# Fitting a nanobody to the surface of PtsN

The patch that this nanobody covered on PtsN, the PTS IIA-like nitrogen regulatory protein, combined a helix rich in leucine and alanine with a neighboring strand, several loops and part of a second helix. Exposed hydrophobic side chains lay close to arginines, histidines and glutamates.

Target sequence: MKISELLAPERIRIAAEAGGKKRALEILSELLADTSQDLSRNQVFTSMLGRERLGSTAIGSGIAIPHGRIEGLEESIGAFIRLQDAVDFDAADGAPVDMLFALIVPSQCAEEHLNALAALAHMFSHADFCDMLRKAEGPEDICKLLRGFETEAQQSPA

Starting nanobody: QVQLVESGGGLVQAGGSLRLSCAASGSIFPIDEFGWYRQAPGKQRDFLAVIDLDGRAAYADSVKGRFTISRDNAKNTAYLQMNSLKVEDTAVYYCAAVSLYYGGGRYWGQGTQVTVSS

The predicted pose of the binder on its target:
């Protein structure tokens, strides 16, 4: 699974402002719906919020991976935001979240969802890589970092 | 930290049914995704089914209509109900799980043998 294929610069926002979890999910839903396919903002938001209500998607260290399945979606896509001010996301480590990668997949997607989610969790477990994402100056730099991470990971599978 | 234990495998006649279980331990948080795979001798591991935390499932074409994945979130356990079994279903069956916590990633069970006799 190539994480870099999930993002495009128009689905990345590095200076987003959100007052809380719900607003962060709304921003991500806007990015996913407005730049890709015939998606409804409400459809995307409802799916990700529904997943969030079953337990926080915050993975620790200020990072969350909101996700959901979407009827009518043809290919998996992602959105990334970095928040100006971190927000409470009910994380197990108590840390507020300032970086979010949302992932939506087709409702009929079988193995791809499991693979993509696992790859994202693995990538964000690398603290030095997360530091680079926090220091990136724009959406194109985020995309470049993701491509670089995948190239190195493919050449050195542990 | 997450550990997966499959159970419920065994010998069954063609046309029969079997129910596999996969219990996840070592996490107080729900497993985000469960999947089932199988591997016959000399073959690649094949994807069968996946279920997300809200219970939405997807299947490989080869098992649609015959296999049903389900989960019990309170027990952090997934199930695979296998009906109308064929000799070609003979394989070691593996549970997979994705956890977002504790470094994240994918976990595998050790597998349970299913043997379908004609």
């Amino acid at each position: 699974m190539k994480i870099s294929e999930l993002l495009a610069p128009e689905r990345i926002r590095i200076a987003a402002e959100a007052g809380g979890k719900k607003r962060a999910l709304e921003i991500l839903s806007e990015l996913l719906a407005d730049t890709s396919q015939d998606l409804s903002r409400n459809q995307v938001f409802t799916s990700m919020l529904g997943r969030e209500r079953l337990g926080s998607t915050a993975i620790g260290s200020g990072i969350a991976i909101p996700h959901g399945r979407i009827e009518g979606l043809e290919e998996s896509i992602g959105a990334f935001i970095r928040l100006q001010d971190a927000v409470d996301f009910d994380a197990a480590d108590g840390a507020p979240v300032d970086m979010l990668f949302a992932l939506i997949v087709p409702s009929q997607c079988a193995e791809e969802h499991l693979n993509a989610l696992a790859a994202l969790a693995h990538m964000f477990s690398h603290a030095d890589f997360c530091d680079m994402l926090r220091k990136a100056e724009g959406p194109e730099d985020i995309c470049k970092l993701l491509r670089g991470f995948e190239t190195e990971a493919q050449q050195s599978p542990a | 930290q997450v550990q997966l234990v499959e159970s419920g495998g065994g010998l069954v006649q063609a046309g029969g049914s079997l129910r596999l279980s996969c219990a996840a331990s070592g996490s107080i948080f729900p497993i985000d995704e469960f999947g089932w795979y199988r591997q016959a001798p000399g073959k690649q591991r094949d994807f069968l089914a996946v279920i997300d935390l809200d219970g939405r499932a997807a299947y490989a074409d080869s098992v649609k209509g015959r296999f049903t994945i389900s989960r019990d979130n309170a027990k952090n356990t997934a199930y695979l109900q296998m009906n109308s079994l064929k000799v070609e279903d003979t394989a070691v069956y593996y549970c997979a799980a994705v956890s977002l916590y504790y470094g994240g990633g994918r976990y595998w069970g050790q597998g349970t043998q299913v043997t379908v006799s004609s």

Residues are numbered sequentially along each chain, without an antibody numbering scheme. All the structures and binding outcomes here came from computation, and none was measured.

In the starting model, the binder's three CDR loops and part of its framework met the target helix running from Ala110 to Ser125. Alongside it, binder Asp32 and Asp52 formed salt bridges with target Arg51 and Arg69, respectively. Each candidate was made from the current lead, the best design so far, and compared with it.

## The CDRs along the target helix

The first candidate combined G35T/L53H/L100F/G104E. Binder Leu53 had rested against target Leu54, and binder Leu100 against target Thr57, Ile59 and Leu117, while the two glycines only grazed target Leu114 and Ala121. The set was predicted to be very harmful. No reliable pose emerged, so neither the new contacts nor the responsible swap could be identified.

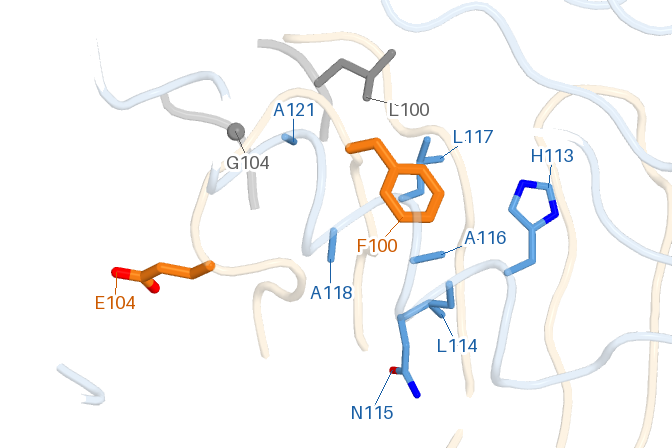
L100F/G104E laid onto the earlier design's pose near target residues 113–118 and Ala121, with old side chains in gray, new ones in orange and the target in blue. Here and below, any dashes link polar atoms that lie close in one sampled model; the text follows the consensus of the predictions, so the two can differ.

A58T changed a CDR2 alanine that lay against target Ala110. It was predicted to be harmless but no improvement, and the starting design remained the lead. The threonine kept that contact, reached target Gln108 and hydrogen bonded to target Arg69. The new bond may only have repaid the cost of taking both polar groups out of water.

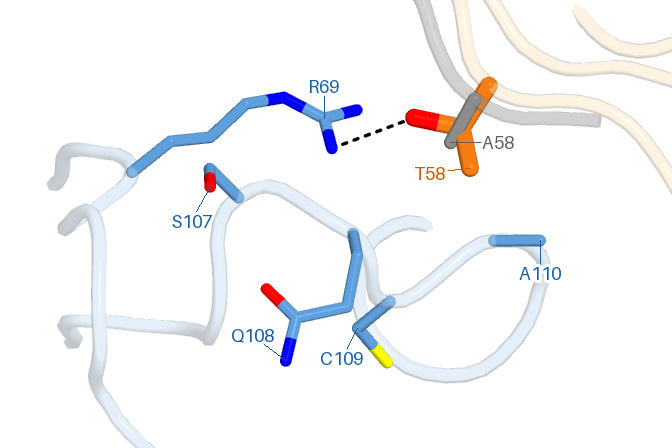
A58T beside target Arg69, Gln108 and Ala110.

In CDR3, G105W put tryptophan in place of a glycine that had skimmed target Ala118 and Ala121. The swap was expected to reduce affinity. Although the ring found target His122, binder Asp32 lost its hydrogen bond to target His67, suggesting that the added bulk disturbed the fit farther away.

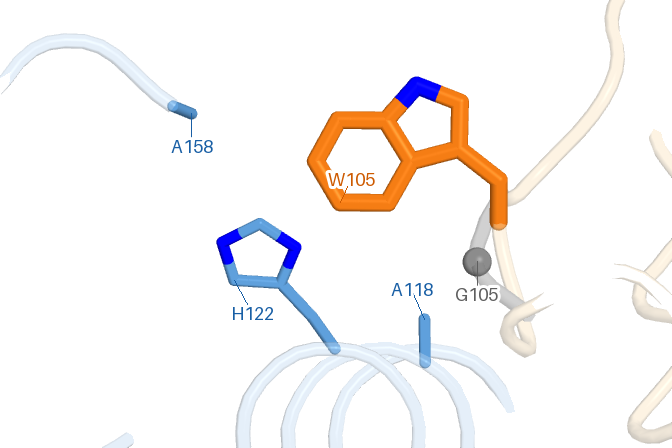
G105W with target Ala118, His122 and Ala158.

Binder Gly35, in faint contact with target Leu114, became histidine in G35H. The prediction was a harmful change. The histidine packed against Leu114, and binder Glu33 and Arg56 gained polar contacts with target Arg69. However, binder Tyr37 lost its hydrogen bond to target Glu111, and packing was lost at target Ala110 and Leu117. A side chain here probably shifted how the binder sat on the helix.

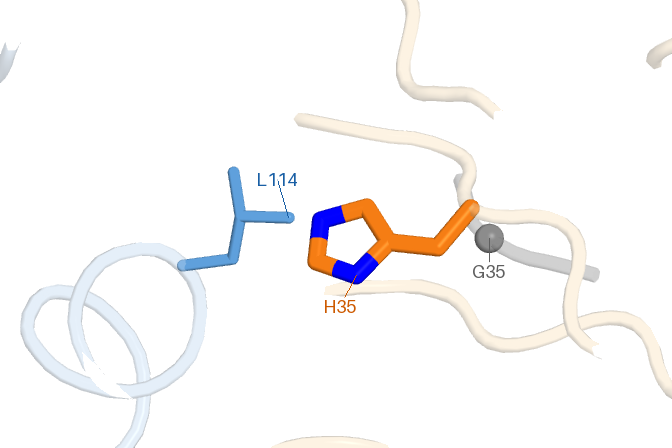
G35H next to target Leu114.

G105V placed a branched valine where the binder's glycine had brushed target Ala118 and Ala121. Affinity was expected to fall. The valine made no lasting target contact, and the bond between binder Asp32 and target His67 disappeared again. Since valine is much smaller than tryptophan, the loop may have needed glycine's backbone freedom as much as its small size.

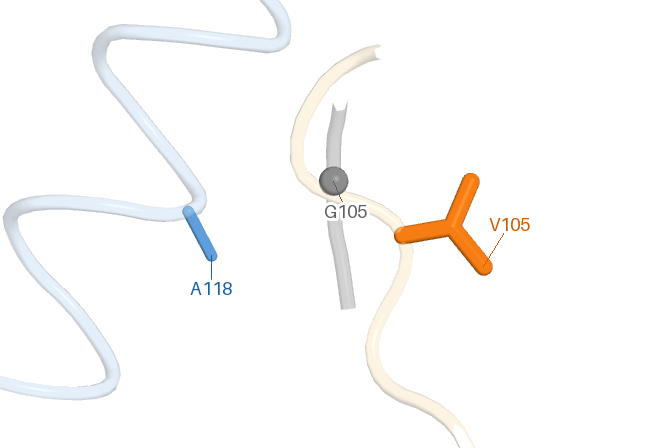
G105V near target Ala118.

G105A/R106W changed that same glycine along with binder Arg106, which had lain across target Leu114, Asn115 and Ala118 and hydrogen bonded to Asn115. This pair was predicted to be harmful. Tryptophan preserved the packing but not the hydrogen bond, and alanine found no steady partner, though binder Arg56 gained a bond to the backbone of target Arg69. Either the missing bond or the missing glycine could have been responsible.

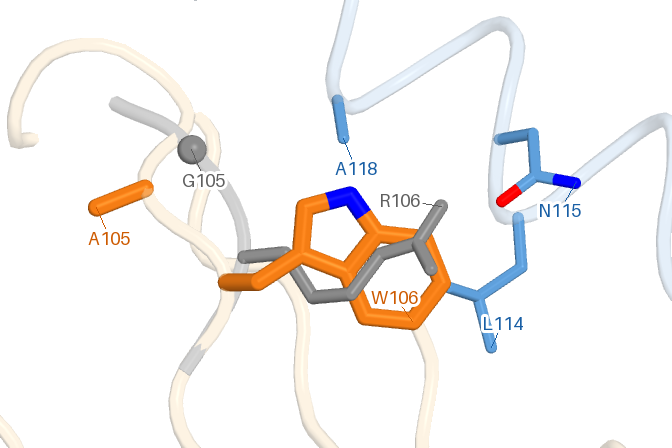
G105A/R106W with target Leu114, Asn115 and Ala118.

## CDR1, CDR2 and the target's exposed leucines

P30E/L53N replaced a CDR1 proline with no consistent target contact and the CDR2 leucine that leaned on target Leu54. The candidate was expected to reduce affinity sharply, and it could not be placed on the target with confidence. Losing a hydrophobic contact or loosening CDR1 were both plausible causes, but there were no contacts to tell them apart.

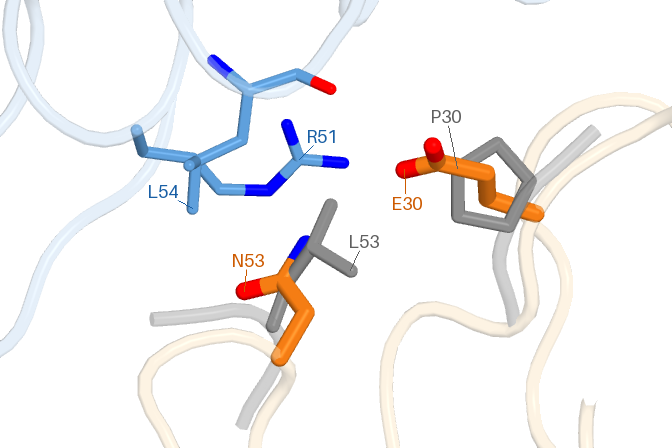
P30E/L53N with target Arg51 and Leu54.

E33L exchanged a CDR1 glutamate that had hydrogen bonded to target His113 and touched both it and target Leu117. This swap was expected to enhance affinity greatly, and the candidate became the current lead. Leucine gave up the hydrogen bond but nestled among target His113, Leu114 and Leu117. Burying a carboxylate beside leucines is costly, so a nonpolar side chain of similar size probably suited the spot better.

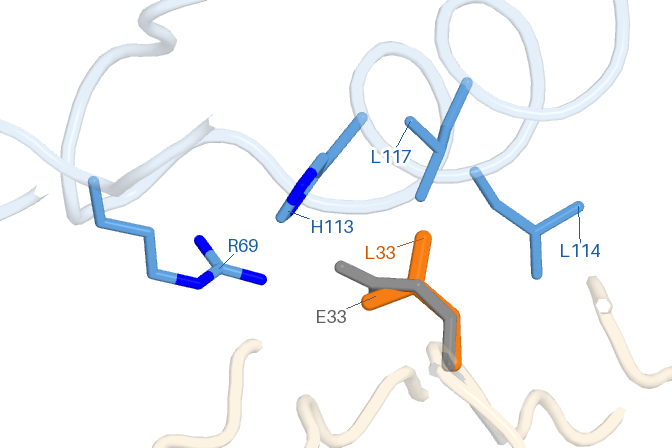
E33L among target Arg69, His113, Leu114 and Leu117.

On that lead came D32R/L33P/D54P/G103Y. Binder Asp32 had paired with target Arg51, bonded to His67 and touched Leu117, while binder Leu33 sat on the helix. Binder Asp54 and Gly103 had scarcely reached target Leu54 and Ser125. The combination was predicted to be very harmful.

The new arginine bonded to the backbone of target Ser56 and Ala58, but brought positive charge close to Arg51. Binder Pro33 no longer met target His113, binder Pro54 took over Leu53's packing against target Arg51 and Leu54, and the tyrosine found no steady partner. Charge repulsion was a likely contributor, though it was not tested alone.

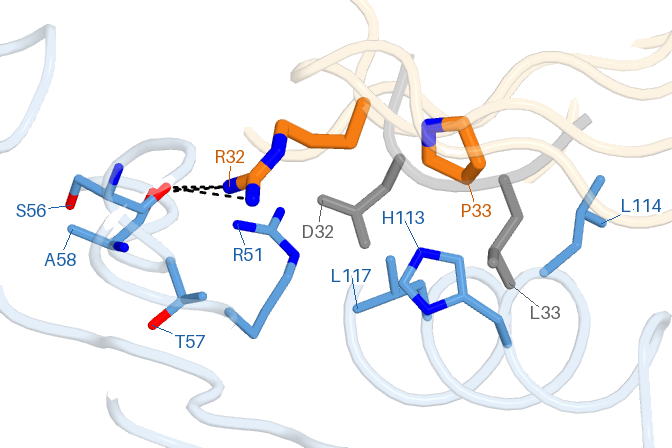
D32R/L33P with target Arg51, Ser56, Ala58, His113, Leu114 and Leu117.

Y59L altered a CDR2 tyrosine at the fringe of target Ala110. It was predicted to be harmless, with affinity about unchanged, and was not kept. The leucine made no persistent target contact, consistent with a position that contributed little to the interface.

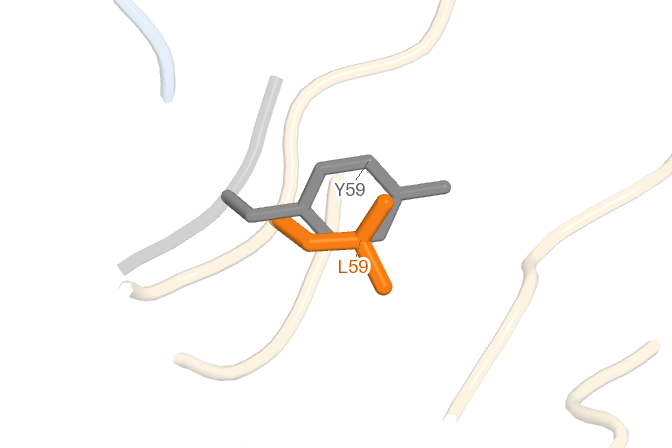
Y59L, with no target residue close enough to be drawn.

G35I introduced isoleucine at the binder glycine that lightly touched target Leu114. A large reduction in affinity was expected, and no dependable pose was found. Taken with the histidine result, this suggested that there was little room between position 35 and the helix.

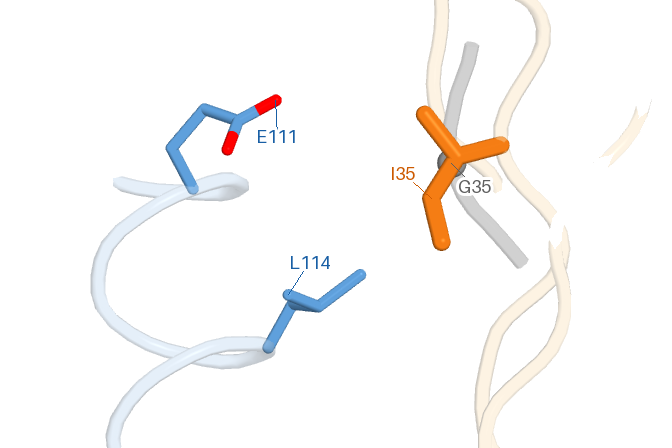
G35I near target Glu111 and Leu114.

## CDR3 and the surface around target Ile59

G103R/G104P replaced two binder glycines that had only glancing contact with target Ser125 and Ala121, respectively. The pair was predicted to be helpful and joined Leu33 in the current lead. Proline settled against target Ile59, whereas arginine had no stable partner. The proline may have added hydrophobic contact while stiffening the loop, but neither swap was tested separately.

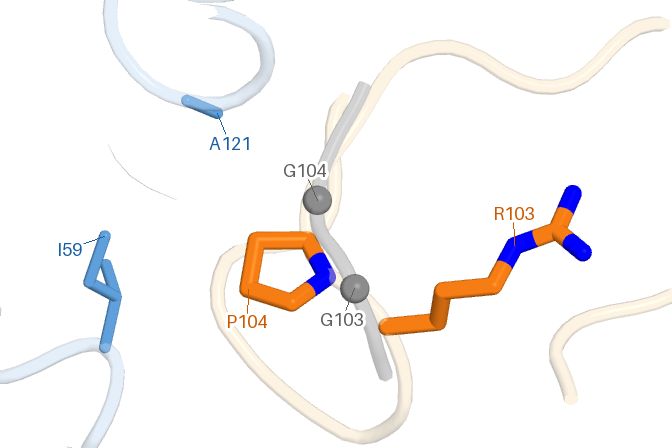
G103R/G104P with target Ile59 and Ala121.

The next candidate was G35A/D52E/L100M/Y101I. Binder Gly35 had grazed target Leu114, and binder Asp52 had paired with target Arg69. In CDR3, Leu100 had covered target Thr57, Ile59 and Leu117, while Tyr101 touched target Ala92 and bonded to the backbone of target Ser56. Together the swaps were expected to reduce affinity substantially.

Alanine still hardly met Leu114, glutamate kept the salt bridge and added a bond to target His113, and methionine contacted target Ile59, Ile65, Leu117 and Ala121. Isoleucine made only faint contacts, however, and binder Asp32 lost its hold on target His67 and Leu117. Those losses, or crowding at position 35, may have outweighed the gains.

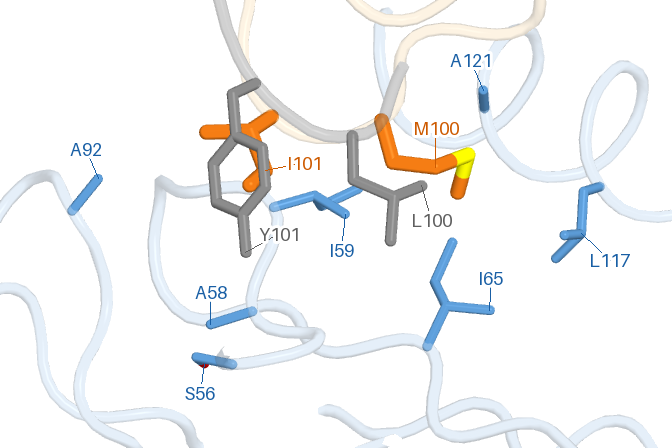
L100M/Y101I with target Ser56, Ile59, Ile65, Ala92, Leu117 and Ala121.

D32E/D54S/L100F/Y102P spanned all three CDRs. Binder Asp32 had engaged target Arg51, His67 and Leu117, and binder Asp54 had rested on target Leu54. Binder Leu100 lay on target Thr57, Ile59 and Leu117, while Tyr102 had no regular target contact. This set was expected to enhance affinity and became the current lead.

Glutamate retained the Arg51 salt bridge and His67 hydrogen bond, and also packed against His67. Phenylalanine left Leu117 but spread across target Thr57, Ile59, Ile65, His67 and Ala121. Serine only brushed Leu54, and proline made no steady contact. Elsewhere, binder Arg56 gained a salt bridge to target Glu71, and binder Tyr101 reached target Asp93 while losing its bond to target Ser56. Broader aromatic packing with the charge pair preserved was a plausible explanation, though the credit belonged to the group.

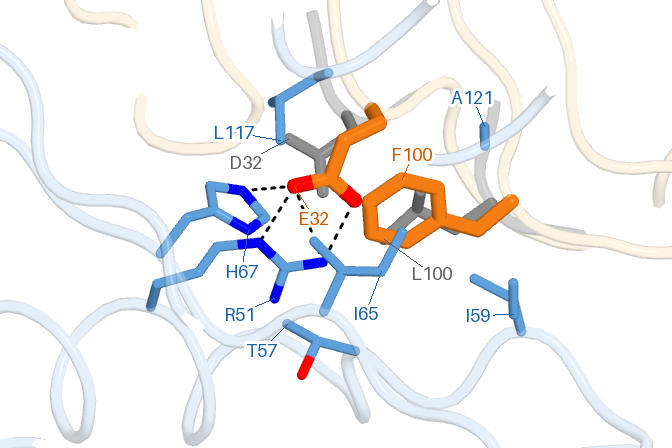
D32E/L100F with target Arg51, Thr57, Ile59, Ile65, His67, Leu117 and Ala121.

V98W enlarged a binder valine seated against target Leu114, Leu117 and Ala118. The swap was predicted to be very harmful. Tryptophan touched the same residues, but binder Tyr37 lost both its packing and its hydrogen bond with target Glu111, and binder Tyr101 traded target Asp93 for Ile59. The large ring probably wedged the framework away from the helix.

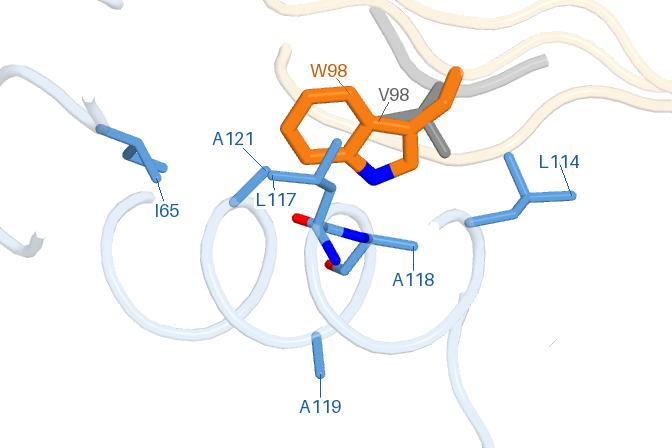
V98W among target Ile65, Leu114, Leu117, Ala118, Ala119 and Ala121.

L53D/F100I changed the binder leucine beside target Leu54 and the phenylalanine spanning the patch around target Ile59. Affinity was expected to drop steeply. Aspartate formed a salt bridge with target Arg51 in place of the Leu54 contact, while isoleucine held only target Thr57 and Ile59. The new charge pair apparently could not make up for the lost packing.

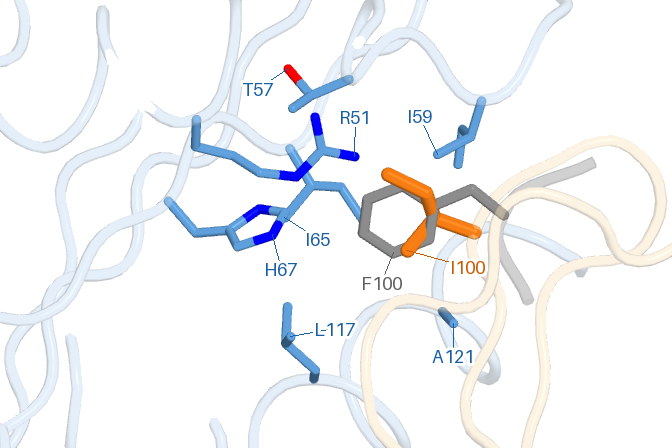
F100I with target Arg51, Thr57, Ile59, Ile65, His67, Leu117 and Ala121.

## The interface as a whole

The best design carried D32E/E33L/D54S/L100F/Y102P/G103R/G104P. Its interface was modelled with confidence, and its predicted affinity was far better than that of the starting nanobody.

Final sequence: QVQLVESGGGLVQAGGSLRLSCAASGSIFPIELFGWYRQAPGKQRDFLAVIDLSGRAAYADSVKGRFTISRDNAKNTAYLQMNSLKVEDTAVYYCAAVSFYPRPGRYWGQGTQVTVSS

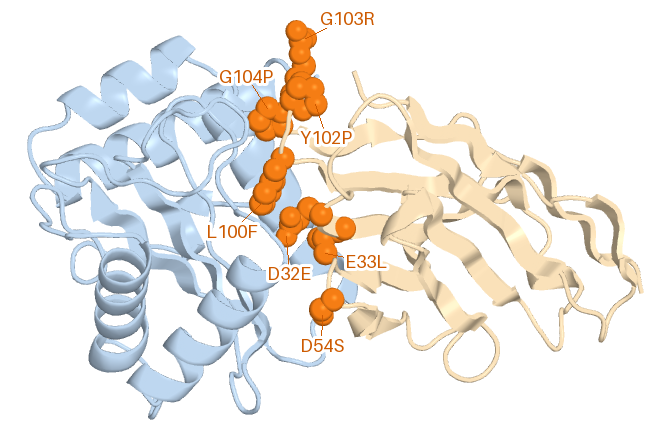
The final complex, with the target in pale blue, the binder in pale orange and side chains that differ from the start as orange spheres.

The predictions favored a hydrophobic center, with binder Leu33 and a compact Val98 against target Leu114 and Leu117. Leucine at 33 had the clearest support because it was tested alone. Binder Phe100 and Pro104, each introduced with other swaps, covered target Ile59 and Ala121, while binder Leu53 met target Leu54 and binder Phe47 and Val50 rested on target Ala110.

Around that center, the models favored acidic side chains at binder positions 32 and 52, facing target Arg51 and Arg69, and hydrogen bonds from binder Tyr37 and Arg106 to target Glu111 and Asn115. They argued against replacing the binder's glycines at 35 and 105 or putting a large ring at 98. With less certainty, since these swaps came in groups, they also disfavored a positive charge at 32 and polar residues at 53.